Nanobody design against a YceI family protein

The target is a YceI family protein from Flavobacteriaceae: MKLKLIIVFCLSVFSVSSQELTQNSASVDFKIKNMGFNVDGFFSDVKIATNFKSNDLENSYIKGVINVTSIDTDIKKRDKHLLTADYFEAETFPFIKLSSKKIERKASNKYLLTASLTIKKTTKTIVIPLEIIESANSIAIKSSFSINRLDYEVGTSSWVLSDIVKIQINYTGNK

The starting nanobody, numbered sequentially like the target, is: EVQLVESGGGLVQAGGSLRLSCVASGINISNGVLAWYRQPPGNERDWVATIWDTKTKYADSVKGRFTVSRDNAKNTLYLQMNSLEPEDTATYYCWDWLDDIWGQGTLVTVSS

This is the structural model for those sequences.
């Protein structure tokens, strides 16, 4: 009789312990063609928060934030130019943000993420592929996808700079 | 429930100082990304300062005059505003990256 009440209380405590993973690493790399050549870059200030559980996708989320001023294309003058009003306008819009809306399983380690992506003052819903490998102590998330920079008013149409930016995200977190 | 509550605003003479506080509840602000924004009367909300872990960044208009800091024990973000100018008159908001939420704001009025 008394034992049943204790069990119910203990179960409610366990639900609190299923919180966010601790980020071990996160990277956002990008590639864009300029005059036919690839320009590689990355952001060095990236945070990704997730409580991903493959058996509870409905309550799983992924959120990300990037400090735009951490952009690095290996050319300081270009990095400064990308922060101006013609591109990221970083003093007004210092953050790129992503917030998950839905995570759907497609195959064993393959998922689709529907998310809001905000760059500058533009927010759009995107659907991107995720590869998520869950182990006993950790989760690894990888994604490769493309965006059109003009959809977010990052620069203007150009004869030499591609509209399409290829993105690669890597994350590892500990349970 | 996640909440941010700003305080410390008021009327101050040009050249004066104020310290704003943003007390967070329902989230842990340690090792996170927090920012101050301000909305001048009749204008859009402008970014002021960011704290990202131990790194700080400032808008050019406040650099050298404003200092953002975080007290993890009190779960509180601060904005120390020195050498205030009439152009600093605005409602000041704190923002948290994780839940993408804002406080209700605290009004700062700088008189000439």
């Amino acid at each position: 009789m008394k034992l049943k009440l204790i069990i119910v209380f203990c179960l409610s405590v366990f639900s609190v312990s299923s919180q966010e993973l601790t980020q071990n690493s996160a990277s956002v790399d990008f590639k864009i063609k300029n005059m036919g050549f690839n320009v590689d870059g990355f952001f060095s200030d990236v945070k990704i928060a997730t409580n991903f559980k493959s058996n509870d996708l409905e309550n799983s989320y992924i959120k990300g934030v990037i400090n735009v001023t951490s952009i690095d294309t290996d050319i300081k003058k270009r990095d400064k130019h990308l922060l101006t009003a013609d591109y990221f306008e970083a003093e007004t819009f210092p953050f790129i943000k992503l917030s998950s809306k839905k995570i759907e399983r497609k195959a064993s380690n393959k998922y689709l993420l529907t998310a809001s992506l905000t760059i500058k003052k533009t927010t759009k819903t995107i659907v991107i592929p995720l590869e998520i490998i869950e182990s006993a102590n950790s989760i690894a998330i990888k994604s490769s996808f493309s965006i059109n920079r003009l959809d977010y008013e990052v620069g203007t149409s150009s004869w030499v700079l591609s509209d399409i930016v290829k993105i690669q995200i890597n994350y590892t977190g500990n349970k | 429930e996640v909440q941010l509550v700003e305080s410390g605003g008021g009327l101050v003479q040009a050249g004066g100082s104020l310290r704003l506080s943003c007390v967070a509840s329902g989230i842990n602000i340690s090792n996170g990304v927090l920012a101050w924004y301000r909305q001048p009367p009749g204008n859009e909300r402008d970014w002021v300062a960011t704290i990202w872990d131990t790194k700080t960044k400032y808008a050019d208009s406040v650099k050298g005059r404003f200092t953002v800091s975080r007290d993890n024990a009190k779960n509180t973000l601060y904005l120390q505003m020195n050498s205030l100018e009439p152009e600093d008159t605005a409602t000041y908001y704190c923002w948290d990256w994780l839940d993408d939420i804002w406080g209700q704001g605290t009004l700062v009025t700088v008189s000439s």

Every structure here, and every gain, loss or tie in binding, is computed rather than measured.

What happens if the binder takes the swaps G32S, D53E and D100P? Its Gly32 grazes target Lys47, Asp53 forms a salt bridge with that lysine, and Asp100 forms one with target Lys97.

Prediction: Binding is much weaker, and no reliable pose emerges. Proline removes a charge and constrains the CDR3 backbone, but any of the swaps could be responsible. The starting design remains the parent sequence.

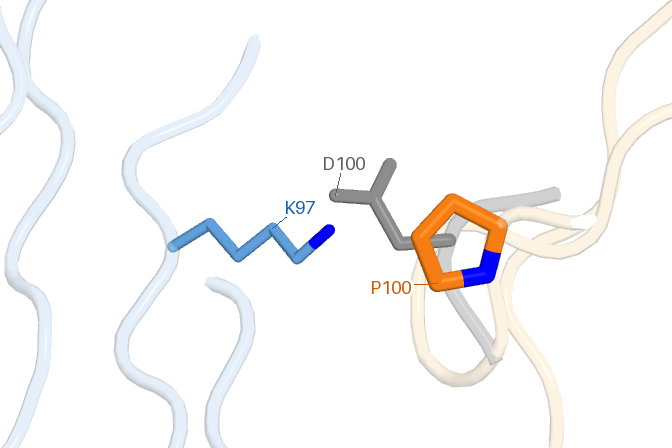
D100P near target Lys97, with the old side chain gray, the new one orange and target residues blue. In every panel, a dashed line is a polar contact in that particular model; only those that persist from model to model count as bonds in the text.

What about K55Y with D100N? Binder Lys55 pairs with target Asp45, and binder Asp100 with target Lys97.

Prediction: The modelled complex becomes uncertain and binding is far weaker, so neither swap is kept. Both replacements are neutral, and giving up these salt bridges together may cost too much.

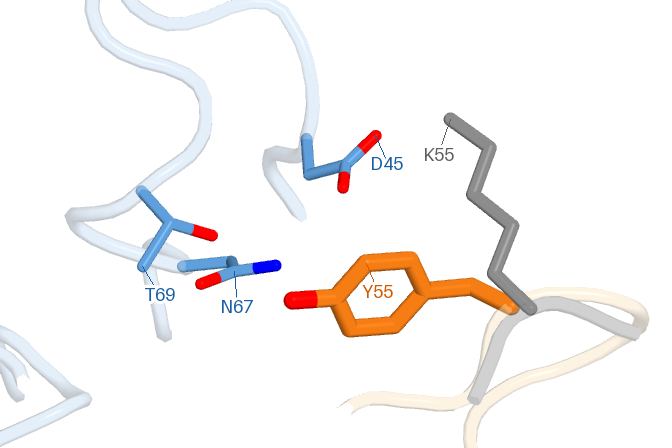
K55Y overlaid on the parent's pose, with target Asp45, Asn67 and Thr69.

How does CDR1 respond to N31W and V33W? Binder Asn31 makes a backbone hydrogen bond with target Lys47, while Val33 rests against target Lys47 and Phe95.

Prediction: Binding weakens sharply, with no dependable placement, and the parent sequence stands. Tryptophan is much larger than either original residue, so crowding is a plausible cause.

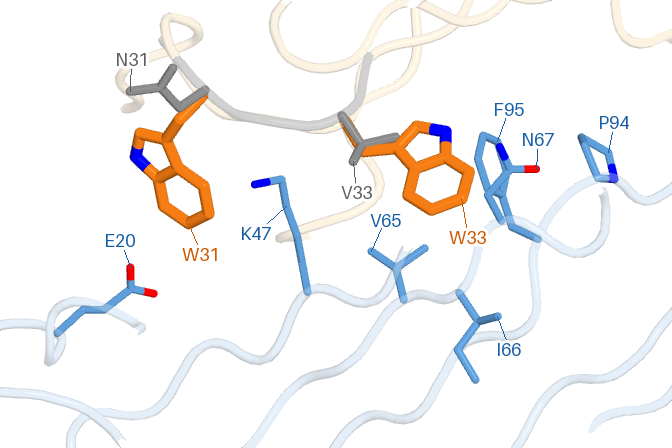
V33W and N31W overlaid on the parent's pose, with target residues including Lys47, Val65 and Phe95.

Suppose the swaps are K57E and L98F? Binder Lys57 lies at the fringe of target Asn67 and Thr69, and Leu98 has a backbone hydrogen bond with target Lys63.

Prediction: This pair is set aside, as binding is much weaker and the pose unresolved. Glutamate may be unwelcome near target Asp45, though the new ring could also contribute.

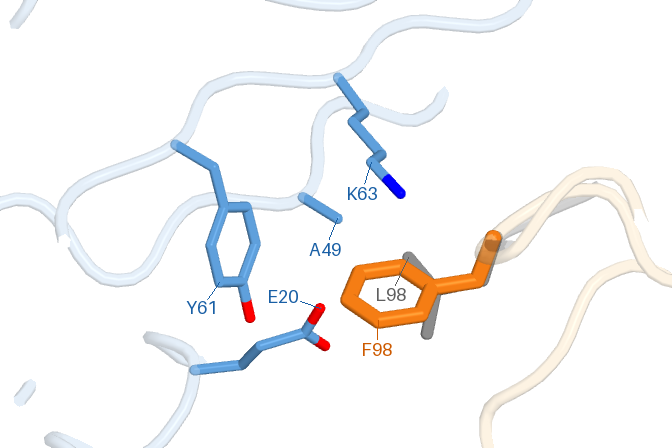
L98F with target Glu20, Ala49, Tyr61 and Lys63.

What follows from L98R and D100T? Binder Leu98 holds target Lys63 through a backbone hydrogen bond, and Asp100 is paired with target Lys97.

Prediction: Binding is stronger, and this becomes the parent sequence. Binder Arg98 keeps the backbone bond and adds a salt bridge to target Glu20, while Trp97 gains contact with target Ile48. Thr100 has no steady partner. Arginine's long, positive side chain probably helps by reaching an acid that leucine cannot pair with, although this step does not separate the swaps.

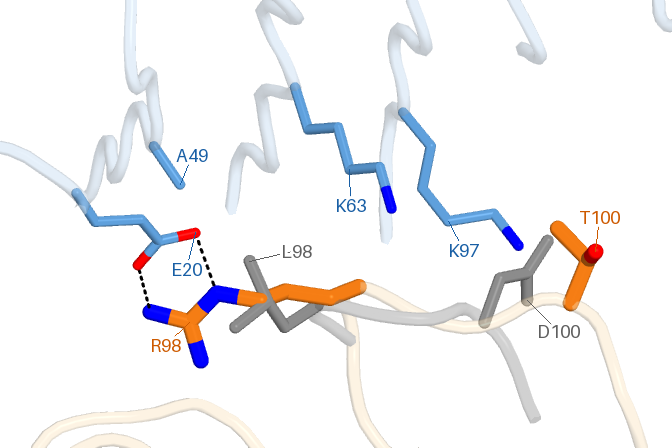
L98R and D100T with target Glu20, Ala49, Lys63 and Lys97.

What do T54D, K57Y and A59N do to CDR2? Binder Thr54 has no lasting target contact, Lys57 just brushes target Thr69, and Ala59 only skims target Glu91.

Prediction: The trio gives stronger binding and is carried forward. Binder Tyr57 hydrogen-bonds to target Asp45, and Asn59 to the backbone of target Glu91, while Asp54 stays unengaged. Turning marginal contacts into hydrogen bonds is the likely benefit.

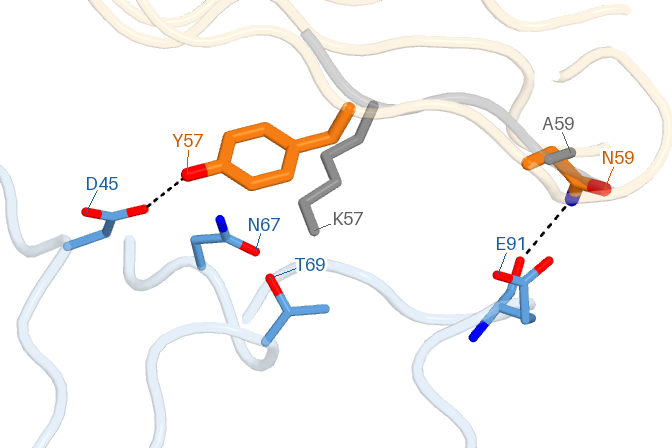
K57Y and A59N with target Asp45, Asn67, Thr69 and Glu91.

Where do N31L, R98D and T100D lead? Binder Asn31 has its backbone bond to target Lys47, Arg98 engages target Glu20 and Lys63, and Thr100 hardly reaches target Lys97.

Prediction: Binding falls far below that of the parent sequence, which is retained, and no convincing pose is found. Reversing the charge at binder position 98 plausibly turns attraction to target Glu20 into repulsion.

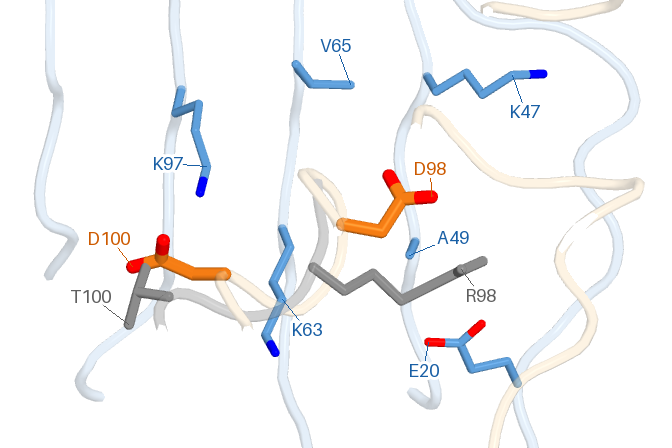
R98D and T100D overlaid on the parent's pose, with target residues including Glu20, Lys63 and Lys97.

What if the binder receives N31Y and T50N? Its Asn31 makes the backbone bond to target Lys47, and its Thr50 sits against target Phe95.

Prediction: Binding is essentially unchanged, and the parent sequence stays. Binder Asn50 still meets target Phe95, but Tyr31 finds no steady contact. Binder Ala35 also leaves target Phe95, and Lys55 and Tyr57 lose their bonds to target Asp45. The contacts do not explain why these losses cost so little.

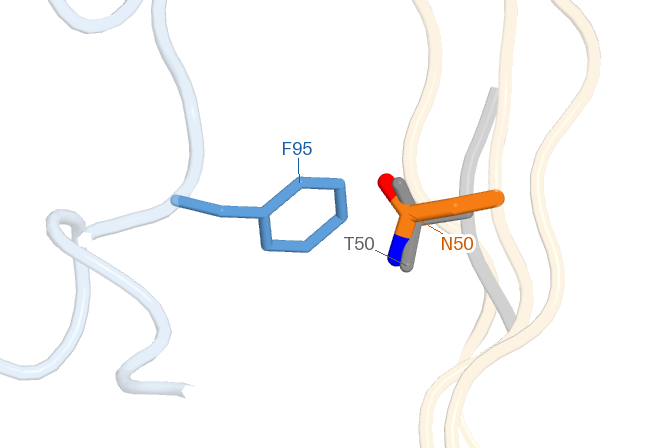
T50N beside target Phe95.

How about N31F with W52K? Binder Asn31 bonds to target Lys47, while Trp52 spreads across target Asp45 to Lys47, Val65 to Asn67, and Phe95.

Prediction: Much weaker binding and an unsettled pose rule out this pair. Since the similar tyrosine was tolerated at binder position 31, suspicion falls on Lys52, which replaces a broad ring with a positive charge near target Lys47.

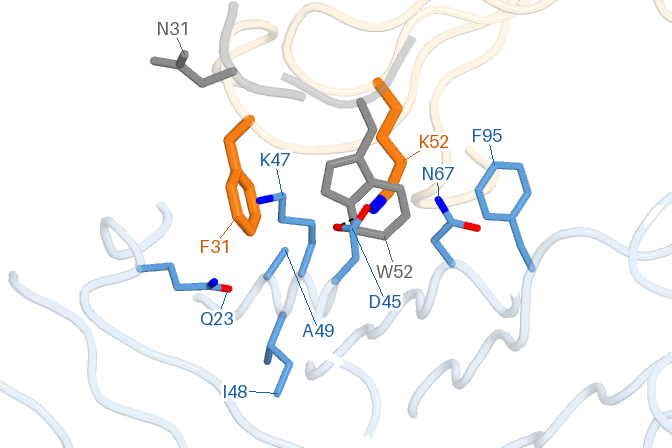
W52K and N31F with target residues including Asp45, Lys47, Asn67 and Phe95.

What comes of T50I, D53S and N59D? Binder Thr50 touches target Phe95, Asp53 pairs with target Lys47, and Asn59 hydrogen-bonds to the backbone of target Glu91.

Prediction: Binding is far weaker, and the swaps are dropped. Binder Ile50 reaches target Pro94 as well as Phe95, but Ser53 offers target Lys47 only a hydrogen bond, and Asp59 has no stable contact. Binder Trp47 gains a bond to the backbone of target Glu91, yet Asp60 loses its hold on that residue and Ala35 leaves target Phe95. The lost salt bridge and another acid near target Glu91 probably outweigh the added packing.

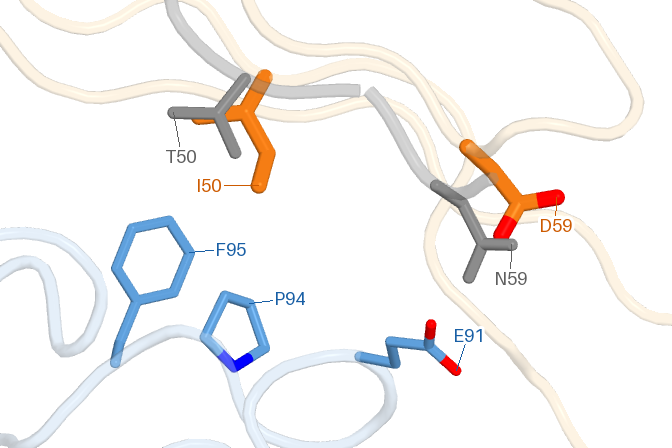
T50I and N59D with target Glu91, Pro94 and Phe95.

What would T50F and R98N do? Binder Thr50 lies against target Phe95, and Arg98 has its salt bridge to target Glu20 and backbone bond to target Lys63.

Prediction: The parent sequence holds, because binding is much weaker and the pose unreliable. A phenyl ring may not fit where smaller side chains did, and asparagine cannot supply the salt bridge.

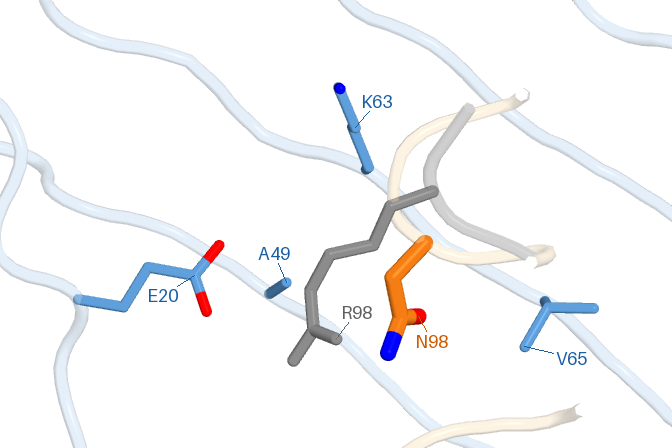
R98N overlaid on the parent's pose, with target Glu20, Ala49, Lys63 and Val65.

And N59E together with W97L? Binder Asn59 bonds to the backbone of target Glu91. Binder Trp97 covers target Lys47 to Ala49 and Lys63 to Val65, and makes a backbone hydrogen bond with target Lys97.

Prediction: With no clear pose and far weaker binding, this variant is discarded. Leucine probably cannot span the strands as tryptophan does, and Glu59 again brings an acid toward target Glu91.

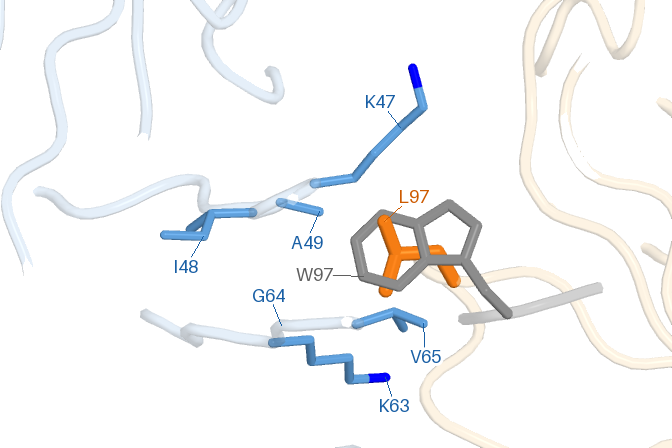
W97L with target Lys47, Ile48, Ala49, Lys63, Gly64 and Val65.

What is the effect of W52F and T100D? Binder Trp52 covers target Asp45 to Lys47, Val65 to Asn67, and Phe95, while Thr100 makes only glancing contact with target Lys97.

Prediction: Stronger binding makes this the new parent sequence. Binder Phe52 gives up target Ile66 and Phe95 but keeps the rest of the patch, and Asp100 restores the salt bridge to target Lys97. Binder Val33 now meets target Val65, and Tyr57 leans on target Asp45, although Trp97 and Arg98 lose their backbone bonds. The recovered charge pair may help, and the smaller ring may let its neighbors settle closer.

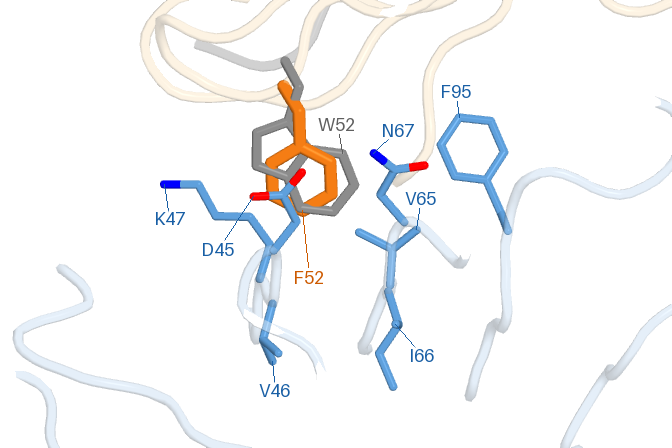
W52F with target Asp45, Val46, Lys47, Val65, Ile66, Asn67 and Phe95.

What happens with F52L and D99S? Binder Phe52 lies over target Asp45 to Lys47, Val65 and Asn67, and Asp99 forms a salt bridge with target Lys63.

Prediction: Binding is weaker, so the parent sequence is unchanged. Binder Leu52 touches only target Asp45, and Ser99 has no steady partner, though Arg98 regains its backbone bond to target Lys63. Losing both the flat ring and the charge pair likely explains the decline.

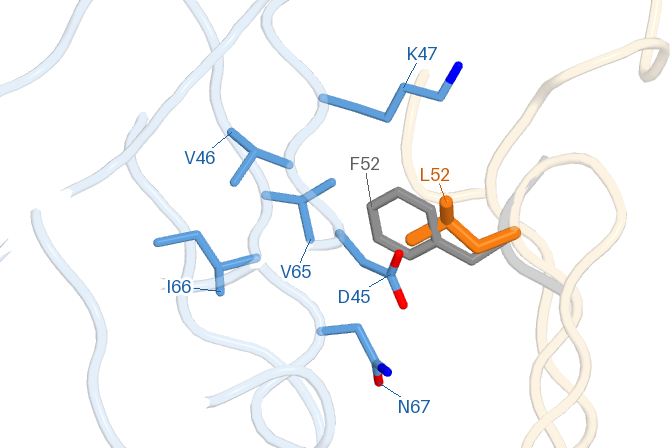
F52L with target Asp45, Val46, Lys47, Val65, Ile66 and Asn67.

How do A35Y and F52H fare? Binder Ala35 is tucked against target Phe95, and Phe52 covers the strand patch around target Val46 and Val65.

Prediction: Binding becomes much weaker, without a trustworthy pose, and neither swap survives. Tyrosine may overfill alanine's space, while histidine is smaller and more polar than the rings that suited this patch.

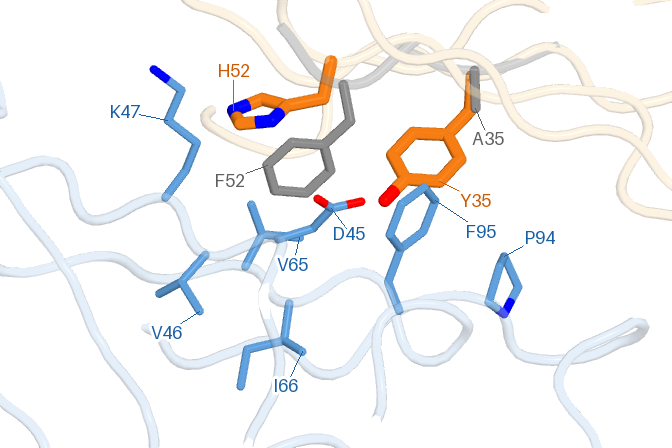
F52H and A35Y overlaid on the parent's pose, with target residues including Val46, Val65 and Phe95.

Suppose the step combines V33T, R98V and D100S? Binder Val33 contacts target Lys47, Val65 and Phe95, while Arg98 and Asp100 pair with target Glu20 and Lys97, respectively.

Prediction: The pose is left in doubt and binding is far weaker, so the parent sequence remains. Both charge pairs are removed as a hydroxyl enters a largely nonpolar contact, and these costs may add up.

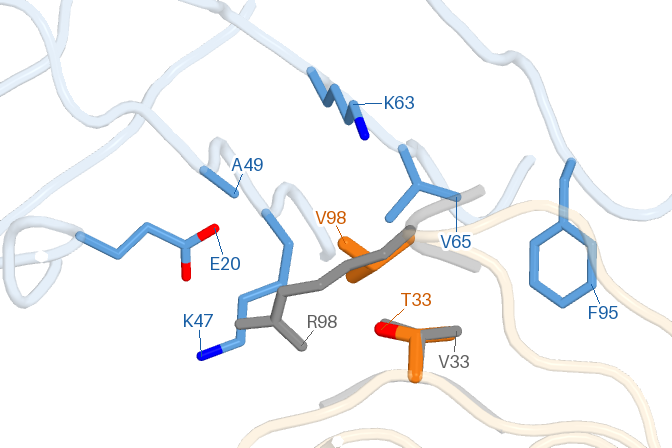
V33T and R98V overlaid on the parent's pose, with target residues including Glu20, Lys47, Val65 and Phe95.

What about N59S and R98Q? Binder Asn59 hydrogen-bonds to target Glu91, and Arg98 forms the salt bridge with target Glu20.

Prediction: These swaps yield weaker binding and are not adopted. Binder Ser59 scarcely reaches target Glu91. Gln98 hydrogen-bonds to target Glu20 and has a backbone bond with target Lys63, but binder Asp99 and Asp100 lose their salt bridges. Neutral bonds seem to be an incomplete substitute for this charged network.

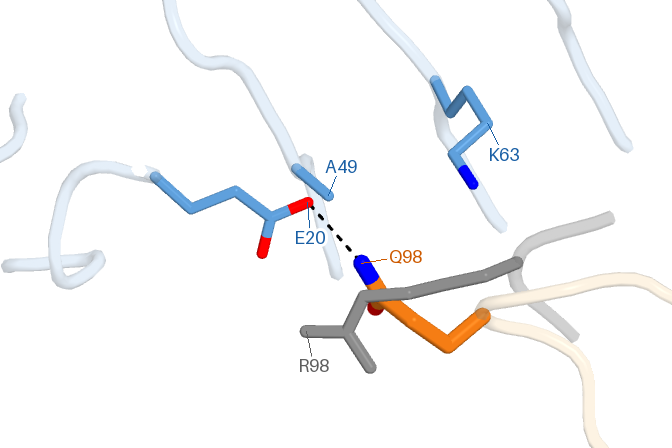
R98Q with target Glu20, Ala49 and Lys63.

What results from Y57F and D99V? Binder Tyr57 hydrogen-bonds to target Asp45 and rests on both it and target Asn67, while Asp99 pairs with target Lys63.

Prediction: Binding comes out weaker, and the parent sequence is kept. Binder Phe57 retains only target Asn67, and Val99 has no stable contact. Binder Arg98 recovers its backbone bond, but Phe52 loses target Val65, Trp97 loses target Lys63, and Asp100 loses its salt bridge. The missing hydroxyl and charge probably loosen both loops.

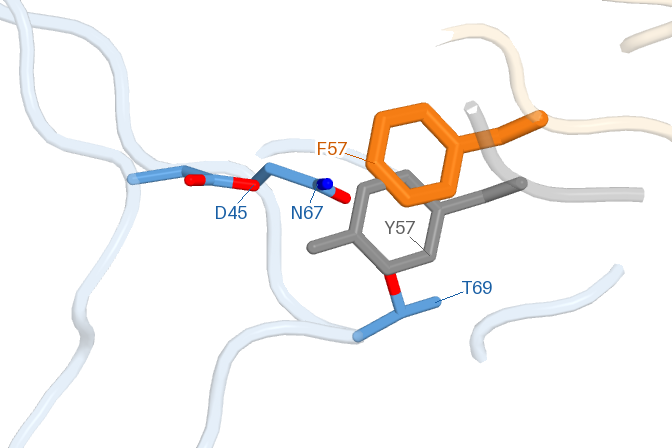
Y57F with target Asp45, Asn67 and Thr69.

The best design overall carries W52F, T54D, K57Y, A59N and L98R, with binder Asp100 restored. Its modelled interface is confident, and its predicted binding is much stronger than the starting design's.

Its sequence is: EVQLVESGGGLVQAGGSLRLSCVASGINISNGVLAWYRQPPGNERDWVATIFDDKTYYNDSVKGRFTVSRDNAKNTLYLQMNSLEPEDTATYYCWDWRDDIWGQGTLVTVSS

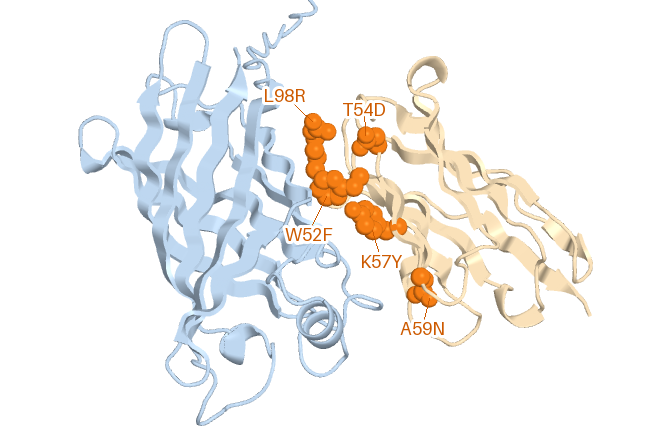
The final complex, with the target pale blue, the binder pale orange and side chains that differ from the start as orange spheres.

What, then, does this target want from a binder? The predictions favor large, hydrophobic rings on its strands: binder Phe52 over target Asp45 to Lys47, Val65 and Asn67, and binder Trp97 over target Ala49 and Lys63 to Val65. Around target Phe95 they favor compact side chains at binder positions 33, 35 and 50, alongside Trp95, with framework Trp47 against target Glu91 and Pro94.

Around that core, the predictions favor complementary charges. Binder Asp53, Asp99 and Asp100 meet target Lys47, Lys63 and Lys97, while binder Lys55 and Arg98 meet target Asp45 and Glu20. Neutral hydrogen-bonding groups suit binder positions 57 and 59, with tyrosine toward target Asp45 and asparagine toward target Glu91.

The predictions discourage bulky rings at binder positions 33, 35 and 50, smaller or charged replacements for Phe52 and Trp97, acids at 59 or 98, and shedding several salt bridges at once. Because every step combined swaps, each of these preferences is an inference rather than an isolated effect.